# Substitutions in a minibinder against ribosomal protein bL21

The target was the bacterial large ribosomal subunit protein bL21.

Target sequence: MYAIVDIAGQQFKVEENTKYYVPRIDAEVDKSVTFDNVLIYSDDKTTTIGTPSVKGMKVKAKVLEHLKDNKVIVFKKKRRKGYRIKNGHRQQLSRIEITNISGSKSKKAEEKETA

Starting minibinder: GEEEEISEEELREIERELEERSMIFKIFFREYIKRKKLRDKKKVRRLARFLLRTAETMRNAARLLSPEERRKILREYAERKLGEEFREVFERLQ

The two are predicted to dock like this:
């Protein structure tokens, strides 16, 4: 089971209970966030393609930490000098854990267990 | 009404836009229009909008999918979602 979801302008292929580095999420650590721009949802039984998004589908995640992408400063020993790394851009990132991928349809399994 | 029929020029433009996104969706559109003899402008435009949006979604997701995953998604989508509404065009899309 997976979903393709738009997170902060980028698309991610995500699975439940899996952690990802994504562009900085504007939420506090340990807070839950919800992403509702789901492009594709697929499991063993169903496959749904959004037009442009899968209606009623949401991806929930918990923010684990905020960090900056470490700039890799690599001193490579080369026979010729002049090798230079000039890209100093560091992106602000968040680590998130996907907690749930579900639709807004009622969850029949939970109702069955309760009844 | 005469005003409600789609022109051949409009059909060609729709097919071009679909082809830019997905050859499969262009073929589906062409076969559906032909088999249903669909000329009502509103219905054709509705079908085109639906197919263009779906094809665009697949294009935007393409780099995250293996070729195998893409074929599975398109086959299951056509069989499940489009087939019940467009039964006679199934033969062309599988």
């Amino acid at each position: 089971m997976y979903a393709i979801v738009d997170i902060a302008g980028q698309q991610f292929k995500v699975e439940e209970n899996t952690k990802y580095y994504v562009p900085r999420i504007d939420a506090e650590v340990d807070k839950s966030v919800t992403f509702d721009n789901v492009l594709i949802y697929s499991d063993d039984k169903t496959t749904t393609i959004g037009t442009p998004s899968v209606k009623g589908m949401k991806v929930k995640a918990k923010v684990l930490e905020h960090l900056k992408d470490n700039k890799v400063i690599v001193f490579k020993k080369k026979r010729r000098k002049g090798y230079r790394i000039k890209n100093g851009h560091r992106q602000q990132l968040s680590r998130i854990e996907i907690t749930n991928i579900s639709g807004s349809k009622s969850k029949k399994a939970e109702e069955k267990e309760t009844a | 009404g005469e005003e409600e029929e789609i022109s051949e020029e409009e059909l060609r433009e729709i097919e071009r836009e679909l082809e830019e996104r997905s050859m499969i969706f262009k073929i589906f559109f062409r076969e559906y229009i032909k088999r249903k003899k669909l000329r009502d402008k509103k219905k054709v435009r509705r079908l085109a909008r639906f197919l263009l949006r779906t094809a665009e979604t697949m294009r935007n997701a393409a780099r995250l999918l293996s070729p195998e995953e893409r074929r599975k998604i398109l086959r299951e989508y056509a069989e499940r979602k489009l087939g019940e509404e467009f039964r006679e065009v199934f033969e062309r899309l599988q």

All structures here were predicted, and effects on binding were read from their computed interface scores rather than measured.

1. The binder substitutions F50P+L65P+E76K gave a large predicted loss against the starting design. F50 had rested on target T51, L65 had covered target Y2 and I4, and E76 had hydrogen-bonded to target T47. The variant could not be placed reliably. Proline may have distorted helix 3 or the following loop, but the three effects were not separable.

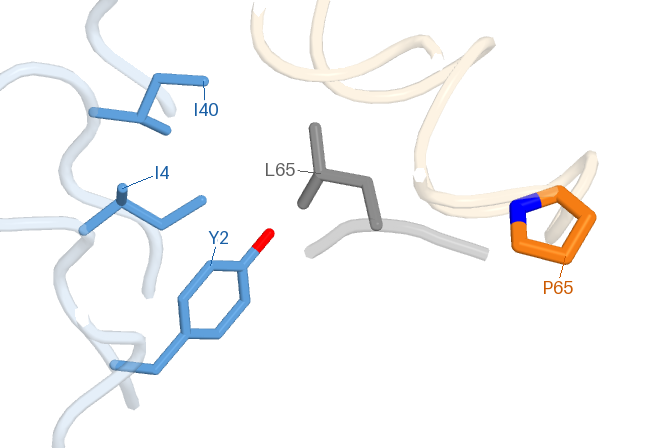
L65P laid onto the earlier pose near target Y2, I4 and I40, with the old side chain gray, the new one orange and target residues blue. In every panel, a dashed line is a polar contact in that particular model; the text follows the consensus of the predictions, so the two can differ.

2. T54Q+Y77R+R80E was inferior to the start by the score. T54 had contacted target I49 and T51, Y77 had leaned on the same isoleucine, and R80 had skimmed target K45 to T47. No dependable binding mode emerged, perhaps because long polar side chains made poor partners for target I49.

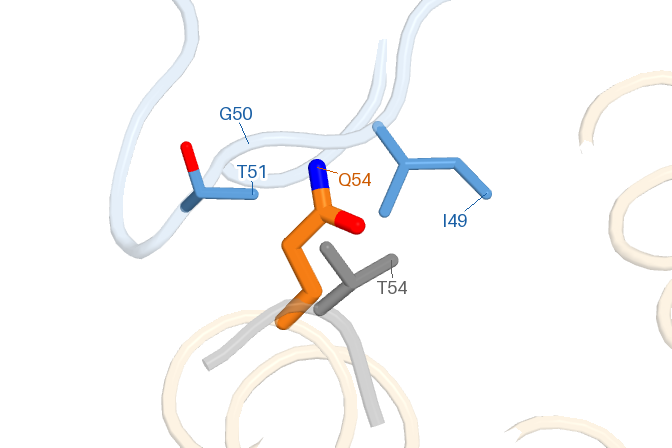
T54Q laid onto the earlier pose, beside target I49, G50 and T51.

3. With L65V alone, the binder was predicted to bind much more weakly. Its placement became uncertain, even though the loop residue stayed hydrophobic. Valine is shorter and branches nearer the backbone, so it probably could not reproduce leucine's fit against target Y2 and I4.

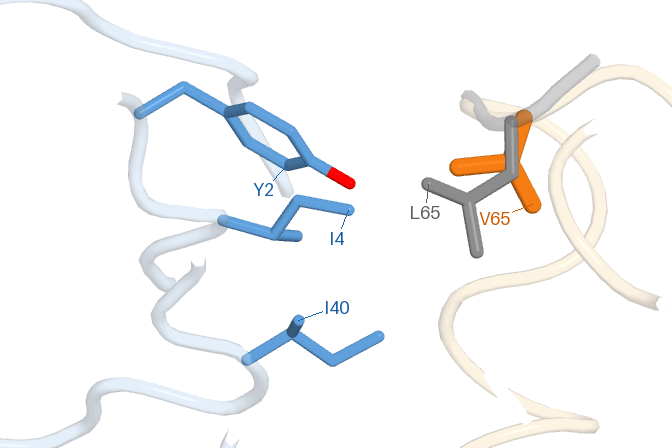
L65V with target Y2, I4 and I40.

4. T54A brought a predicted gain and became the running best. Threonine in helix 3 had pressed against target I49 and T51, whereas alanine only grazed that stretch. Elsewhere, binder K72 gained a hydrogen bond to the backbone of target D43, and binder A61 lost contact with target I40. Removing bulk may have let the helices settle more comfortably.

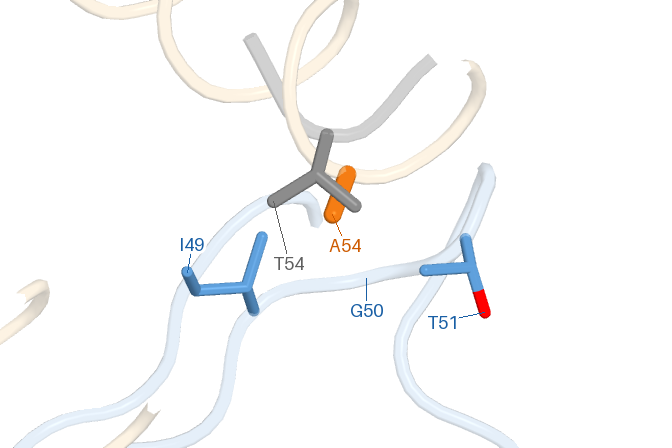
T54A facing target I49, G50 and T51.

5. Adding R63L to the T54A design produced a predicted loss. Neither side chain at this helix 3 position engaged the target consistently, and binder E76 even gained a contact with target T46. The contacts did not explain the result.

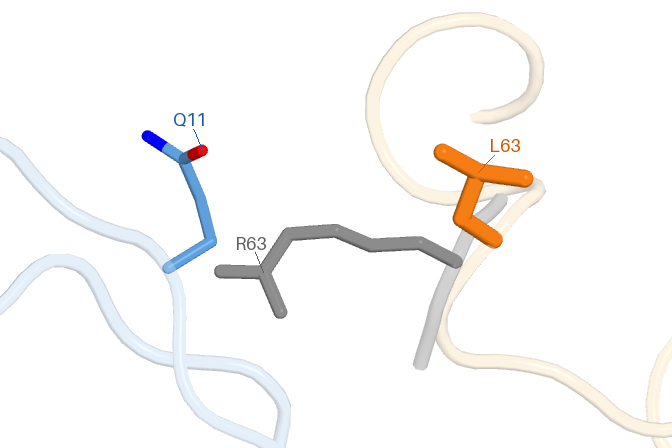
R63L near target Q11.

6. R80Y left the score essentially unchanged and was not kept. Arginine in helix 4 had hydrogen-bonded to target T46, while tyrosine found no lasting partner, suggesting that this bond contributed little.

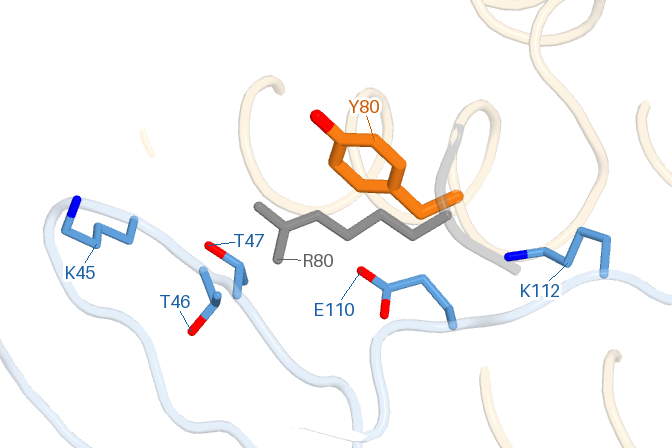
R80Y with target K45, T46, T47, E110 and K112.

7. R53K+Y77H was far inferior to the running best by the score. R53 had lain against target T51 and Y77 against target I49, and the new complex was too uncertain to interpret. The smaller, more polar histidine may have covered the isoleucine poorly, though the lysine could also have been responsible.

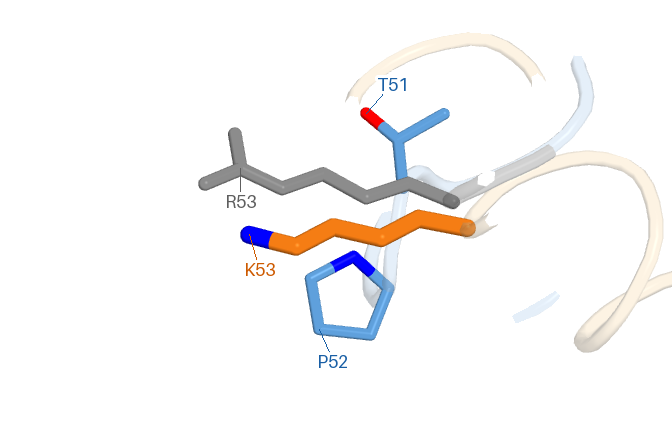
R53K beside target T51 and P52.

8. The K36R+T57N variant was predicted to bind more tightly, and both substitutions were carried forward. T57 had contacted target L39, I49 and G50, with a hydrogen bond to the G50 backbone. Asparagine kept L39 and bonded to the backbone of both G50 and P52, a bridging role that suits its amide. New contacts also joined binder R53, A54 and K72 to target P52, I49 and T47, respectively. Position 36 in helix 2 had no regular partner before or after, making T57N the likelier cause, although it was not tested alone.

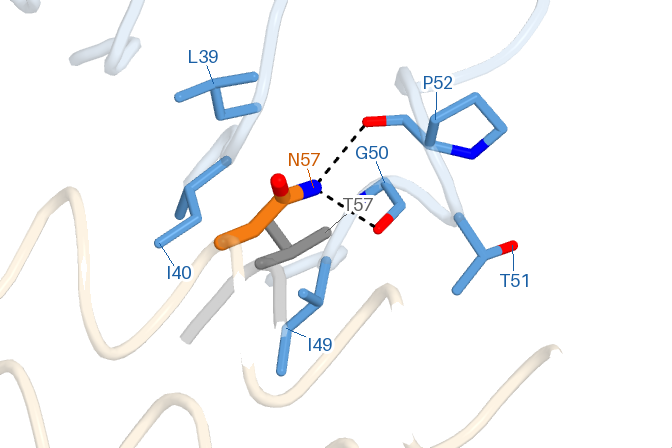
T57N among target L39, I40 and I49 to P52.

9. K81R made no appreciable difference to the score and was set aside. Lysine in helix 4 had no persistent target contact, and arginine merely brushed E110 and E113 near the target's C terminus.

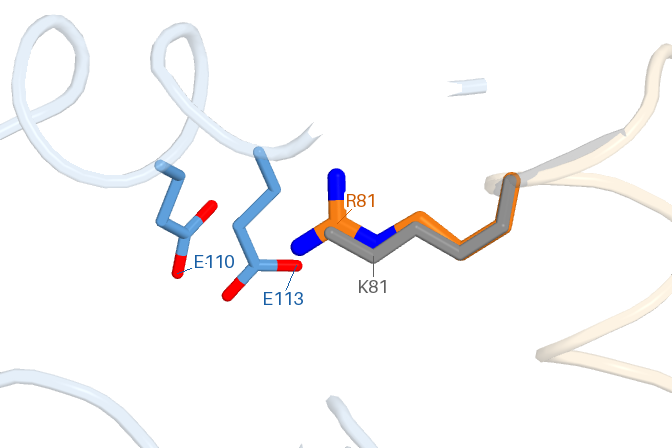
K81R near target E110 and E113, with the old binder laid onto the new pose.

10. A54L+I73L+E76P led to a large predicted loss. A54 had sat against target I49, I73 against target I40, T47 and I49, and E76 had contacted target T46 and hydrogen-bonded to both side chain and backbone of T47. The variant had no trustworthy placement. Proline cannot make those bonds and may have disrupted helix 4, while leucine could have crowded position 54.

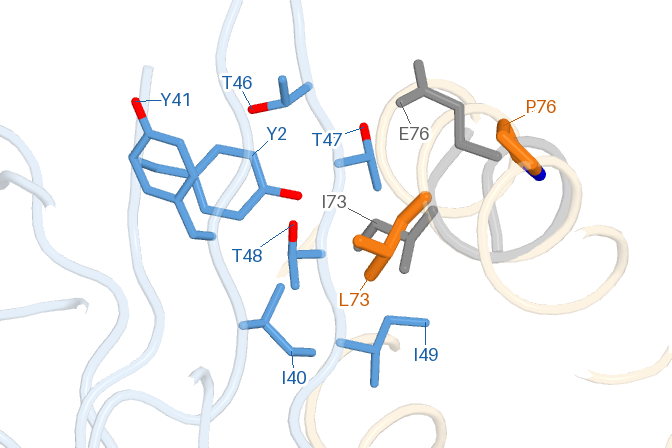
I73L and E76P with target residues including I40, T46, T47 and I49.

11. With R63H+I73L+R80L, predicted binding was much weaker. L73 met the same target residues as isoleucine had, I40, T47 and I49, while the arginines' faint contacts with target Q11 and T46 disappeared. Binder A54 lost target I49, and binder L64 gained target K13. Different branching at position 73 may have shifted the helices, but this round did not isolate it.

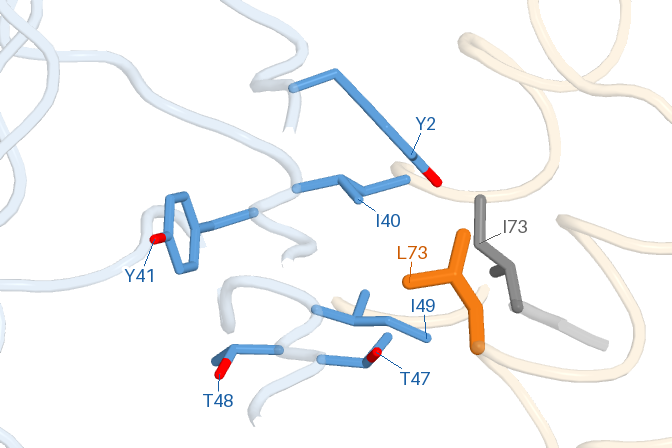
I73L with target residues including I40, T47 and I49.

12. K72R was superior by the score and joined the running best. Lysine in helix 4 had touched target T47 and hydrogen-bonded to the backbone of target D43. Arginine preserved both interactions and added bonds to target S42 and the D44 backbone, while binder L64 picked up target K13. With several donors, the guanidinium group probably matched the oxygens at this strand end and loop better than a single amine.

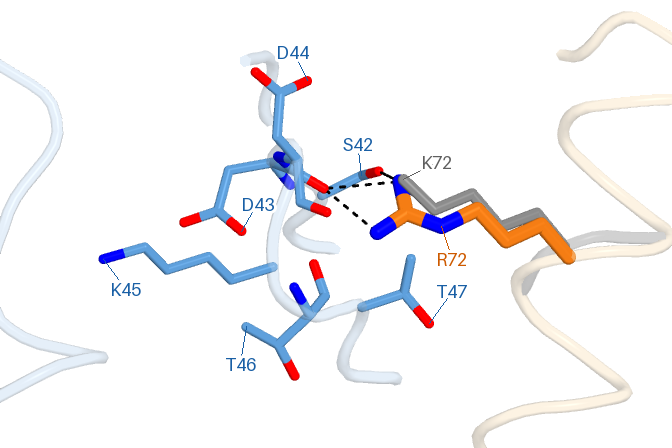
K72R alongside target S42 through T47.

13. N57W+A61L+E69I caused a large predicted loss. It removed the asparagine bridging target G50 and P52, enlarged the alanine facing target I4, and eliminated the glutamate that touched target Y2 and formed a salt bridge with target K13. No reliable complex was obtained, and both crowding and lost polar bonds were plausible causes.

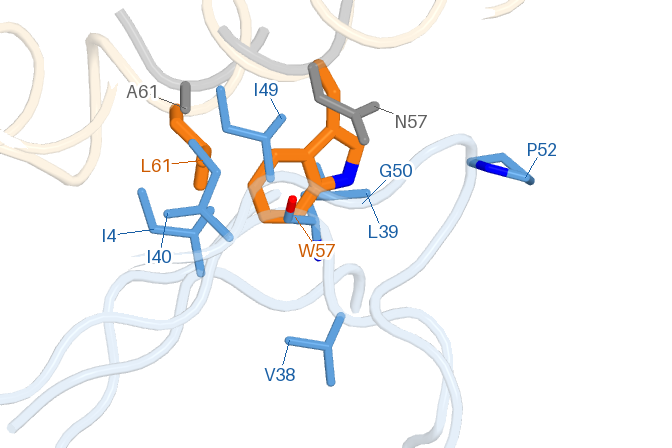
N57W and A61L laid onto the earlier pose, with target residues including I4, L39, G50 and P52.

14. K26R scored about level with the running best and was not retained. Neither residue at this helix 2 position held a target contact, consistent with a neutral exchange of positive side chains.

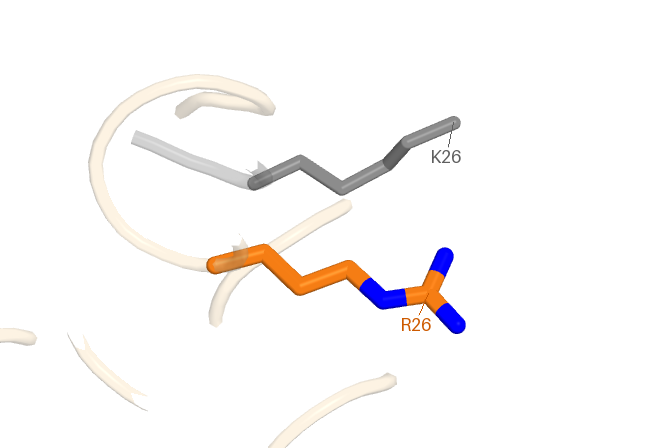
K26R, with no target residue close enough to draw.

15. K81R, now tried with R72 present, gave no clear predicted change and was dropped. Where lysine had lacked a stable partner, arginine glanced off target T51. Binder F50 also gained contact with that threonine, without evident benefit.

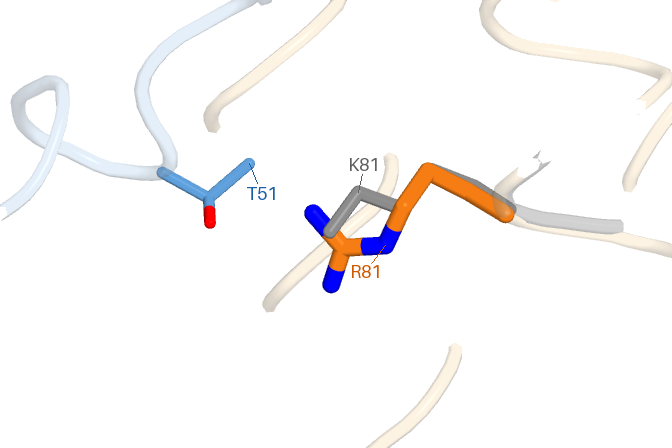
K81R near target T51.

16. N60R+R72K+L93A was predicted to bind about as tightly as the running best, which stayed in place. N60 had contacted target Q11, and arginine added target L39 and a salt bridge to target D6. Reverting to K72 gave up the bonds to target S42 and D44, while position 93 in helix 5 remained unengaged. A gain at 60 may have offset a loss at 72.

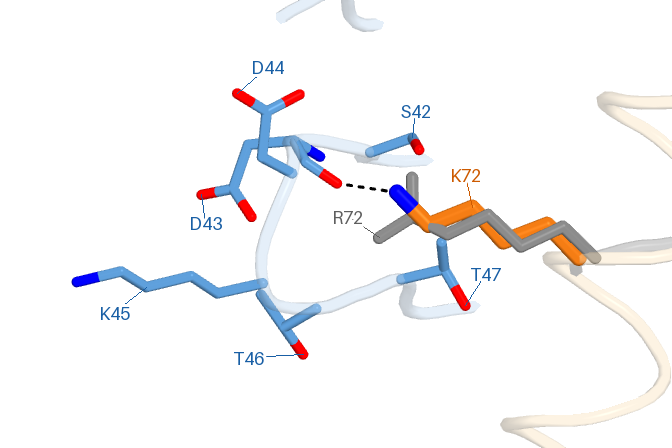
R72K alongside target S42 through T47.

17. F50M+N60R+Y77F yielded a predicted gain and became the running best. Methionine settled against target T51, which phenylalanine had only grazed. R60 kept target Q11 and again paired with target D6, this time with binder R72 intact. F77 maintained tyrosine's contact with target I49, suggesting that the hydroxyl was dispensable, while binder M58 lost target I40. The salt bridge was a plausible contributor, but the gain belonged to the three substitutions together.

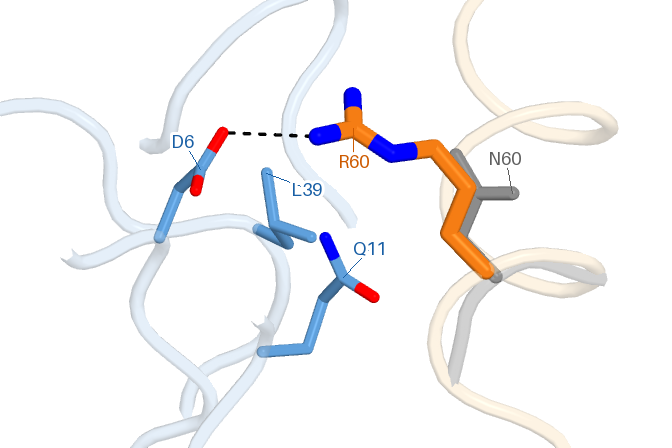
N60R with target D6, Q11 and L39.

18. L65K was far inferior by the score and was discarded. Leucine had covered target Y2 and I4, whereas lysine made no sustained contact. Together with the valine and proline variants, this suggested that the patch needed both leucine's nonpolar character and its shape.

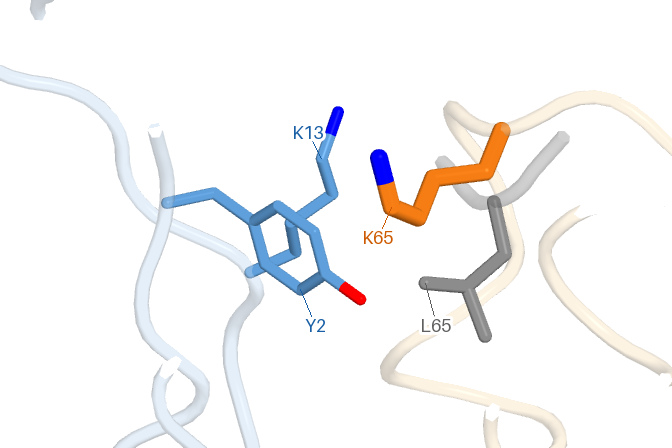
L65K near target Y2 and K13, with the old binder laid onto the new pose.

The best design came from round 17, carried K36R+F50M+T54A+T57N+N60R+K72R+Y77F, and was far superior to the start by the score, with a confidently predicted interface.

Final sequence: GEEEEISEEELREIERELEERSMIFKIFFREYIKRRKLRDKKKVRRLARMLLRAAENMRRAARLLSPEERRRILREFAERKLGEEFREVFERLQ

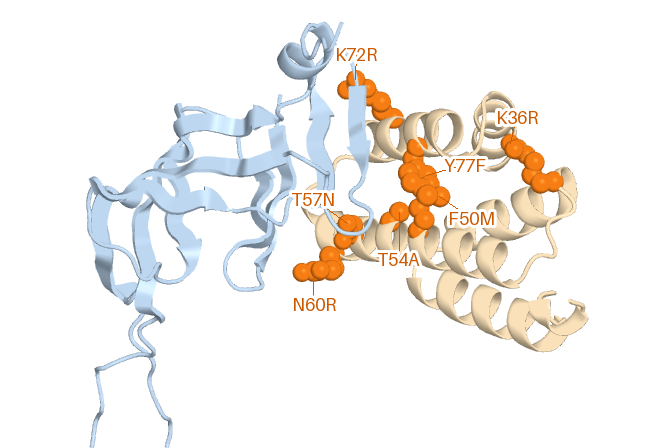
The whole final complex, with the target pale blue, the binder pale orange and side chains that differ from the start as orange spheres.

The predictions favored a binder that covered the target's hydrophobic strand residues with helices 3 and 4 and their connecting loop. Binder A61, L64 and L65 gathered around target I4, with leucine preferred at 65, and binder M58, I73 and an aromatic ring at 77 surrounded target I49. A small residue suited position 54, while binder M50 and R53 lay against target T51.

Around that core, the favored polar side chains often reached the target's backbone: asparagine at 57 for target G50 and P52, arginine at 72 for target S42 to D44, and glutamate at 76 for target T47. Binder R60 and E69 complemented the charges of target D6 and K13.

The clearest things to avoid were valine or lysine at 65 and, for unexplained reasons, leucine at 63. On the weaker evidence of combined substitutions, the predictions also disfavored prolines in the contacting helices, added bulk at 54, 57 or 61, leucine at 73, and arginine or histidine at 77.